User: The target is a DUF1876 domain-containing protein from Streptomyces.

Target sequence: MPHTEEWKVRLYLFEEEDRTKARVVLDTGTKQLTGHGAAHRNPVDPDVPEIGDELAAGRALYDLGRQLVEVADRDLERMNSPENGRRAGPSSDRTVPTPEHMRRG

Starting minibinder: GPREAVLAEAERLYNYIAAAEEPSEAPRMLFYLFDVLEALRDHGLEHIADGVDLMRVPDKYEAAKKGDEEAFEDFKEELVEIFEDLIEKLQ

Structure prediction before any mutation:
Amino acid sequence: MPHTEEWKVRLYLFEEEDRTKARVVLDTGTKQLTGHGAAHRNPVDPDVPEIGDELAAGRALYDLGRQLVEVADRDLERMNSPENGRRAGPSSDRTVPTPEHMRRG
Amino acid sequence: GPREAVLAEAERLYNYIAAAEEPSEAPRMLFYLFDVLEALRDHGLEHIADGVDLMRVPDKYEAAKKGDEEAFEDFKEELVEIFEDLIEKLQ
Repeated sequence: MPHTEEWKVRLYLFEEEDRTKARVVLDTGTKQLTGHGAAHRNPVDPDVPEIGDELAAGRALYDLGRQLVEVADRDLERMNSPENGRRAGPSSDRTVPTPEHMRRG
Repeated sequence: GPREAVLAEAERLYNYIAAAEEPSEAPRMLFYLFDVLEALRDHGLEHIADGVDLMRVPDKYEAAKKGDEEAFEDFKEELVEIFEDLIEKLQ
């Protein structure tokens, strides 16, 4: 049976002078990560509605996603460290390949 | 160096947070915490923020933002403690 977990995400927007800043917090229950993004509030063409909030938020969410993949990559590397490589040595001369699809590209 | 630059920024923002007296200042105080967290990460120092419970801070922030003065004092006290810990670790 599949199980589910809930992760909490909160995103904050703060406008000052010429920028919208976005900050996002992810709480997995065991880890906390933050993503950061920003965008100009007044682009070169002031007649265009500034979608700075959307850009800043999107950039913060992208930044958070990059960090999640990096955490997964580090956790995978830790599983494969010599201190955890218990099985390469016994009478069976076999190796367990590192899952390449889990590496951040 | 980068550690000293982040420390100087953290101290400057801490001084604002410690002097804040009005709930209307809570949004800026919260974003100052995020500014320091960003600076730590930008300089490869994100481990200094290990142990900061960011989900606890938002709960106090929401009530403080609405003008609850007791929540504001709790929020401010939490941020002061966080910044003092970060500053100590940056030294």

Advisor: Every structure and binding effect here is a model's prediction, not a measurement.

User: The first trial changes binder Phe31 to Trp and Leu54 to Asn. What happens?

Advisor: The predicted effect is negative. Both residues keep their contacts, while Trp31 also reaches target Glu16 and Asn54 hydrogen-bonds to target Thr34. Binder Val52 loses its backbone hydrogen bond to target Gln32, which may contribute. The starting design remains the incumbent, the best so far, on which each trial builds.

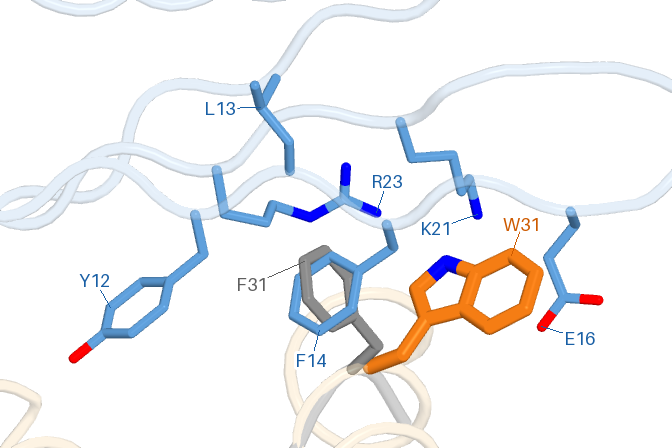
Phe31 to Trp near target Phe14, Glu16 and Lys21, with the old side chain gray, the new orange and the target blue. In every panel, a dashed line is a polar contact in that particular model; the description keeps to bonds found in a majority of the models.

User: What about Phe34 to Ser?

Advisor: It is far less likely to bind, by the model. Phe34 lies against target Tyr12, Arg23 and Val25, and with serine no reliable complex emerges. Serine is probably too small to replace those contacts.

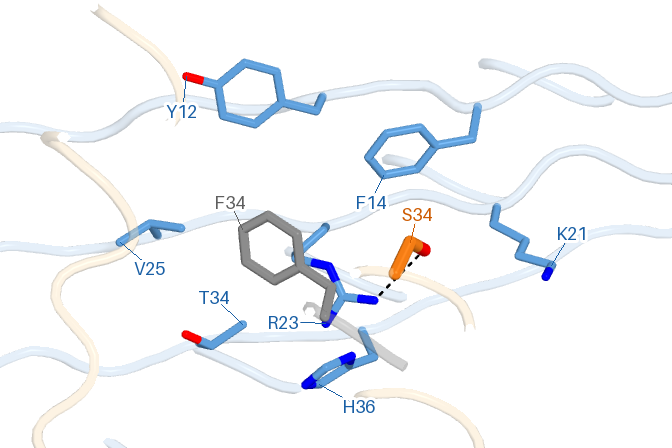
Phe34 to Ser beside target Tyr12, Arg23 and Val25.

User: Val6 to Ile with Glu38 to Arg?

Advisor: The predicted effect is neutral. Position 6 makes no lasting target contact. Arg38 still touches target His36, but trades a salt bridge with target Arg23 for like-charge proximity. Binder Glu62 replaces Asp59 in pairing with target Arg10. The contacts don't explain why the reversal is tolerated.

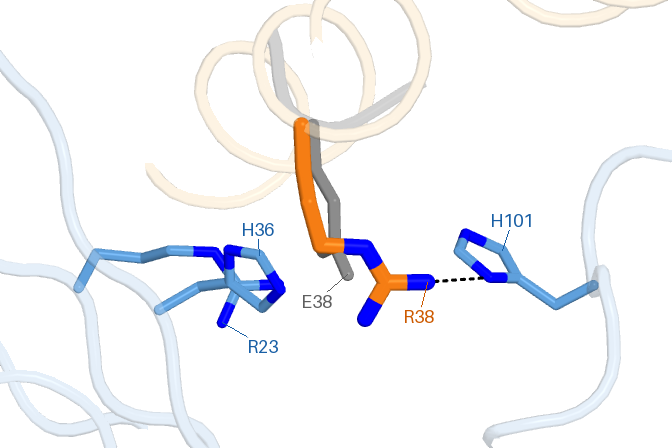
Glu38 to Arg near target Arg23 and His36, with the old binder overlaid on the new pose.

User: And Glu38 to Asp?

Advisor: Predicted binding is about unchanged. The shorter acid still pairs with target Arg23 and hydrogen-bonds to target His36, though binder Arg41 loses its salt bridge to target Asp63.

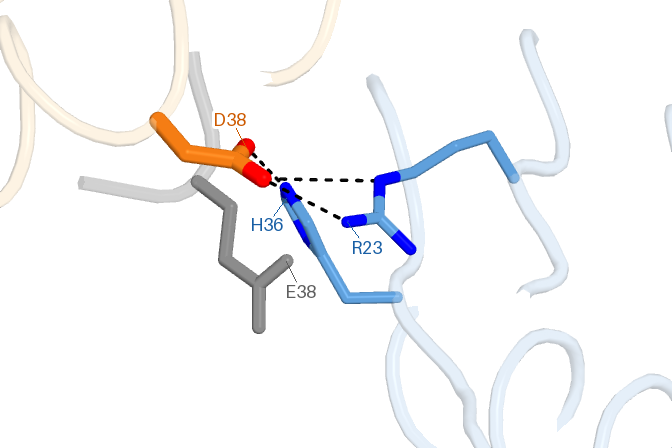
Glu38 to Asp beside target Arg23 and His36.

User: Glu25 to Asp?

Advisor: The model finds it about as likely to bind. Neither acid engages the target consistently, so side-chain length probably matters little here.

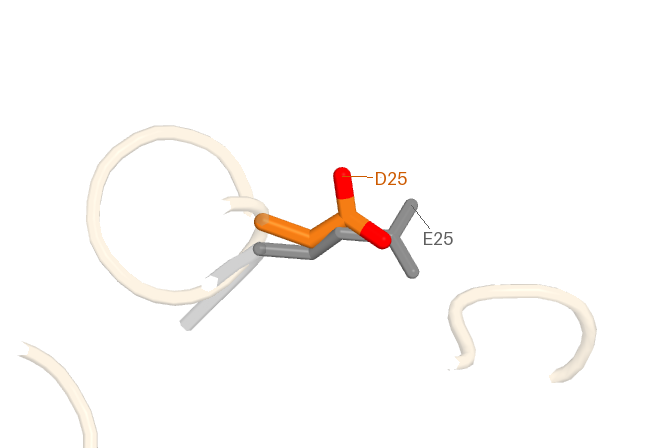
Glu25 to Asp, with no target residue near enough to draw.

User: How do Arg28 to Phe, Leu30 to Val and Asp59 to Ser fare?

Advisor: The predicted effect is strongly negative, and the binder cannot be placed reliably. In the incumbent, Leu30 touches target Tyr12 and Asp59 pairs with target Arg10. Disturbing these may matter, but no single mutation can be blamed.

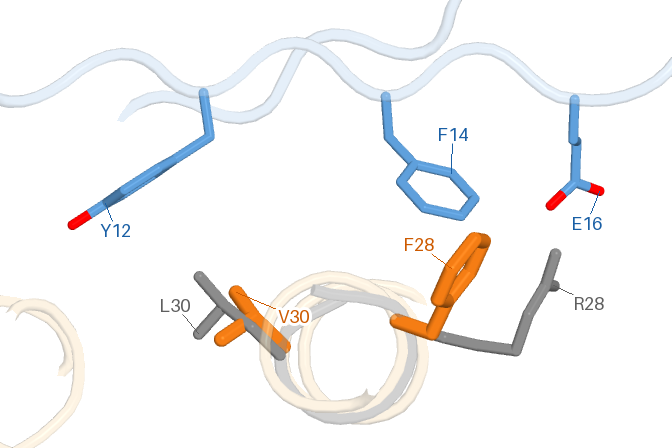
Arg28 to Phe and Leu30 to Val, overlaid on the earlier pose near target Tyr12, Phe14 and Glu16.

User: Phe34 to Glu?

Advisor: Its predicted effect is neutral. The binder shifts, letting Glu34 touch target Phe14 and take over binder Glu38's salt bridge to target Arg23. That pairing may compensate for the missing ring as serine cannot. The incumbent keeps Phe34.

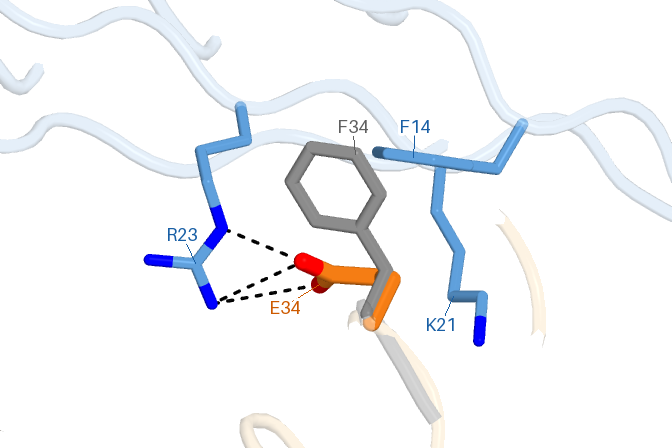
Phe34 to Glu near target Phe14 and Arg23, with the old binder overlaid on the new pose.

User: Glu38 to Val with Asp53 to Lys?

Advisor: By the model, this is less likely to bind. Val38 touches target His36 but cannot pair with target Arg23, and position 53 loses its glancing contact with target Gln32. Binder Val52, Leu54 and Met55 also lose contacts, so the cost may be distributed.

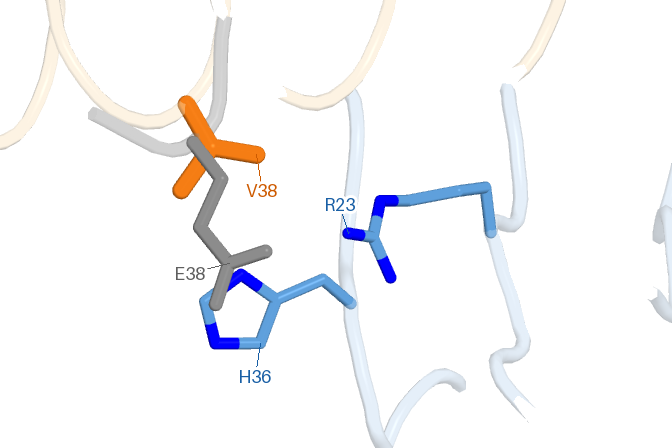
Glu38 to Val beside target Arg23 and His36.

User: Leu30 to Pro, Asp35 to Ile and Leu54 to Tyr?

Advisor: The predicted effect is sharply negative, leaving no dependable complex. Proline may disrupt its helix, isoleucine cannot keep Asp35's salt bridge to target Arg23, and tyrosine may crowd Leu54's place against target Val25 and Gln32.

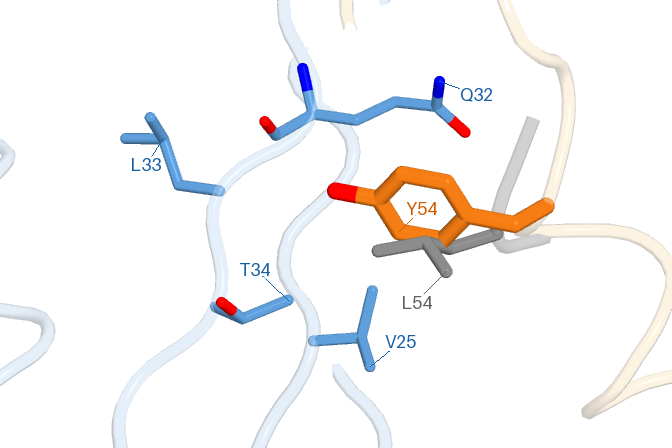
Leu54 to Tyr beside target Val25 and Gln32.

User: Asp59 to Asn and Tyr61 to Phe?

Advisor: The predicted effect is positive, making this the incumbent. Asn59 replaces a salt bridge to target Arg10 with a hydrogen bond, and Phe61 keeps a ring against target Tyr12 while shedding the hydroxyl. These modest changes don't clearly explain the gain.

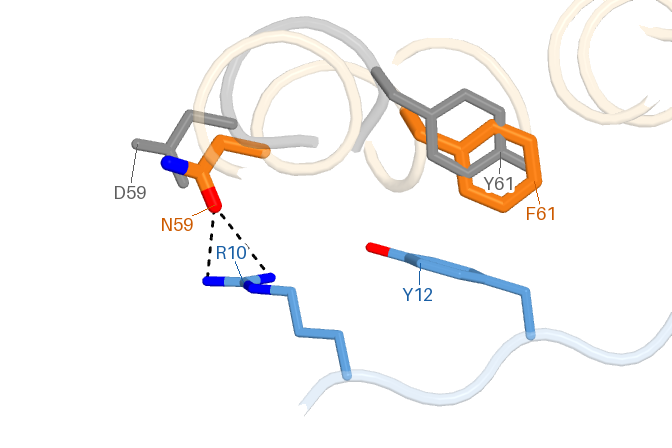
Asp59 to Asn and Tyr61 to Phe beside target Arg10 and Tyr12.

User: Leu30 to Trp, Glu38 to Asn and Phe61 to Asn?

Advisor: Binding becomes far less likely, by the model, with no trustworthy placement. The mutations add bulk at position 30 and remove both the charge facing target Arg23 and the ring against target Tyr12. Any could contribute.

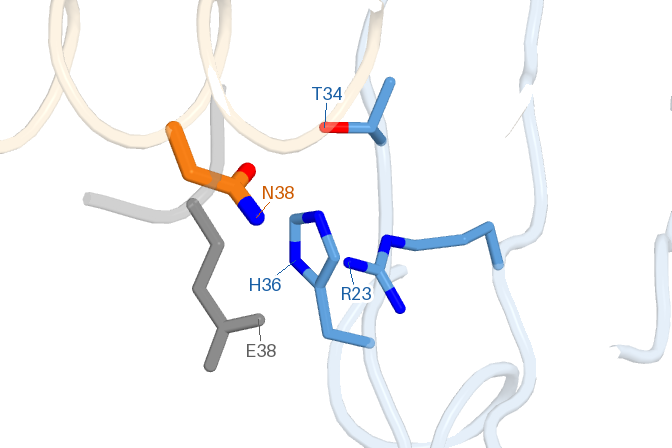
Glu38 to Asn near target Arg23, Thr34 and His36.

User: What does Pro58 to Val do?

Advisor: The design is more likely to bind, by the model, and becomes the incumbent. Like proline, valine rests on target Arg10 and Tyr12. Binder Asp53 and Glu62 gain hydrogen bonds to target Gln32 and Tyr12 respectively, while binder Val52 loses its own. Removing proline may let this helix settle better.

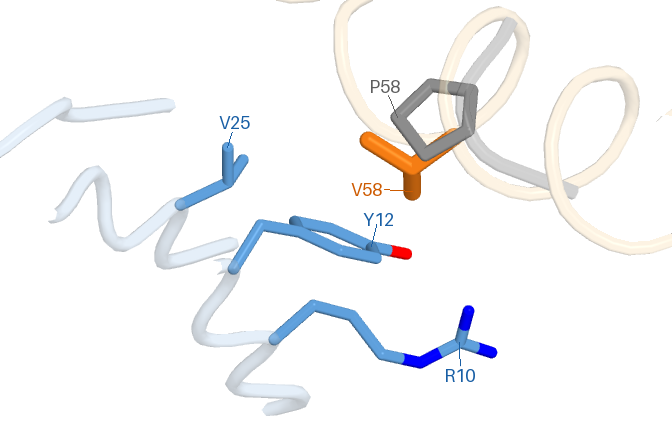
Pro58 to Val near target Arg10, Tyr12 and Val25.

User: Phe31 to Ile with Asp35 to Gln?

Advisor: This has a negative predicted effect. The incumbent's Phe31 spans target Tyr12, Leu13, Phe14, Lys21 and Arg23, whereas isoleucine reaches only Phe14. Gln35 gives up salt bridges to target Lys21 and Arg23. Either loss could be responsible.

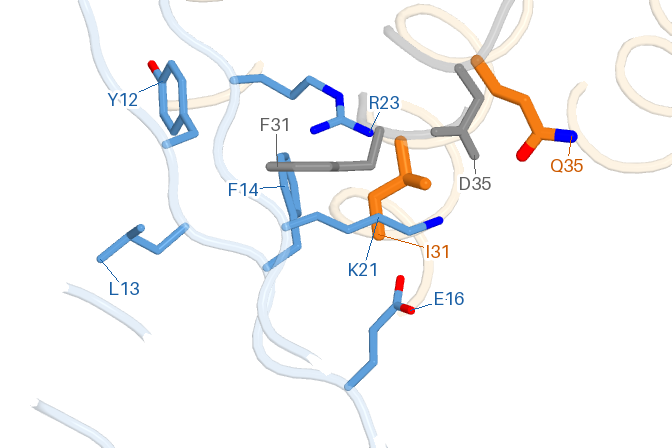
Phe31 to Ile and Asp35 to Gln near target Phe14, Lys21 and Arg23.

User: Binder Pro23 to Thr, Asn59 to Asp and Phe61 to Tyr?

Advisor: The predicted effect is neutral, so the incumbent stays. Thr23 has no stable target contact, Asp59 regains its salt bridge to target Arg10, and Tyr61 still meets target Tyr12. Since this undoes the earlier favorable pair, that advantage may depend on context.

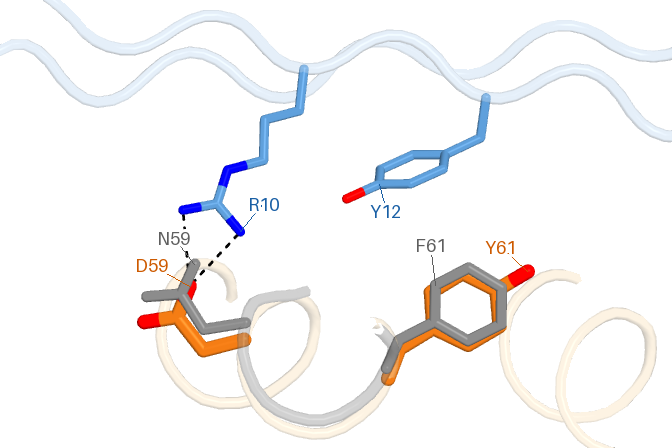
Asn59 to Asp and Phe61 to Tyr beside target Arg10 and Tyr12.

User: Phe34 to Asp and Glu38 to Gly?

Advisor: The model makes binding much less likely and finds no convincing arrangement. The ring covering target Arg23 and Val25 disappears along with the side chain engaging target Arg23 and His36. Aspartate may be too short to compensate, and glycine may loosen the helix.

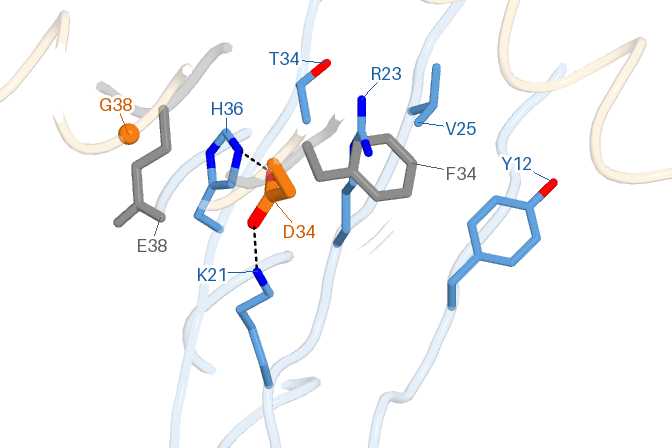
Phe34 to Asp and Glu38 to Gly near target Arg23, Val25 and His36.

User: Phe31 to Trp with Phe61 to Trp?

Advisor: The predicted effect is strongly negative. Both larger rings keep their contacts, and Trp31 adds target Ala22. However, binder Pro27 and Arg28 leave target Phe14, and Arg28 loses a salt bridge to target Glu16. The bulk may displace neighbors, though that hardly explains so large a drop.

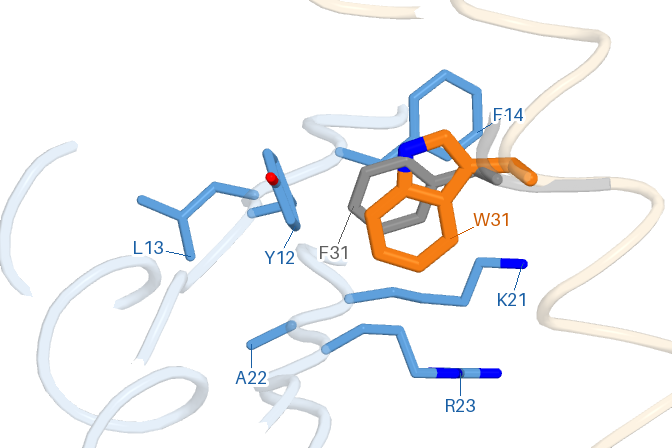
Phe31 to Trp near target Phe14, Lys21 and Ala22.

User: Phe31 to Glu, Val58 to Leu and Glu88 to Ala?

Advisor: Together they have a positive predicted effect, and all enter the incumbent. Glu31 covers less than the ring but forms a salt bridge with target Lys21, despite nearby target Glu16. Leu58 keeps valine's contacts and reaches target Val25, while position 88 stays unengaged. Binder Leu30 and Phe34 replace Pro27 and Arg28 against target Phe14. Charge pairing and longer reach are both plausible causes, but neither is isolated.

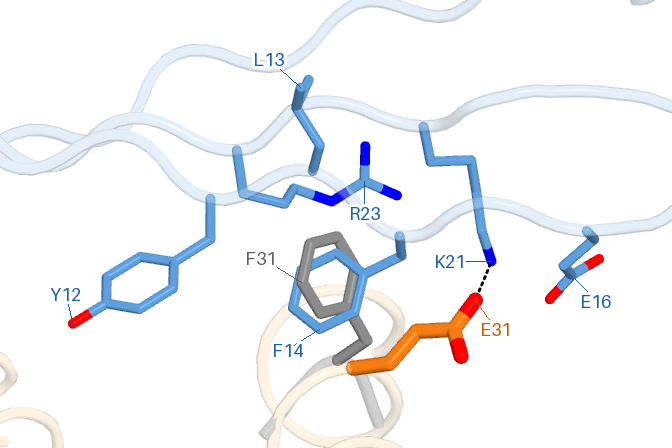
Phe31 to Glu near target Phe14, Glu16 and Lys21.

User: Arg41 to Ile?

Advisor: That is less likely to bind, by the model. Although near target Arg66, Arg41 pairs with target Asp63 and hydrogen-bonds to the target's Gln67 and Thr34 backbone. Isoleucine only grazes Thr34 and Gln67, suggesting that this position needs length and polarity.

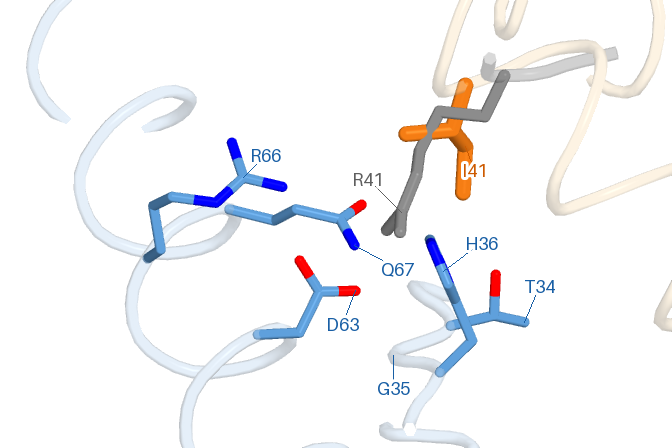
Arg41 to Ile near target Thr34, Asp63 and Gln67.

User: Which design is best overall, and what does this target want?

Advisor: The best is the incumbent carrying Phe31 to Glu, Pro58 to Leu, Asp59 to Asn, Tyr61 to Phe and Glu88 to Ala. By the model, it is far more likely to bind than the start, with a confidently predicted interface.

Final sequence: GPREAVLAEAERLYNYIAAAEEPSEAPRMLEYLFDVLEALRDHGLEHIADGVDLMRVLNKFEAAKKGDEEAFEDFKEELVEIFEDLIAKLQ

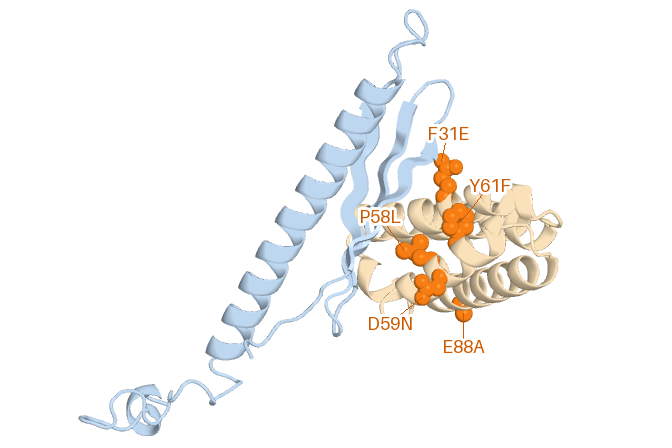
The final complex, with the target pale blue, the binder pale orange and mutated side chains as orange spheres.

The predictions favor acids at binder positions 31, 35 and 38 facing target Lys21 and Arg23, although 38 tolerates arginine. Binder Leu30 and Phe34 cover target Phe14, with glutamate tolerated at 34, while binder Arg41 reaches target Asp63 and Gln67.

They also favor nonpolar side chains, binder Leu54, Met55, Leu58 and Phe61, over the target strands bearing Arg10, Tyr12 and Val25. Binder Asp53, Asn59 and Glu62 add polar contacts nearby.

They disfavor serine at 34, isoleucine at 41 and proline at 58. Tryptophan at 31 or 61, proline at 30 and uncharged residues at 35 or 38 also look risky, though that evidence comes only from combined mutations.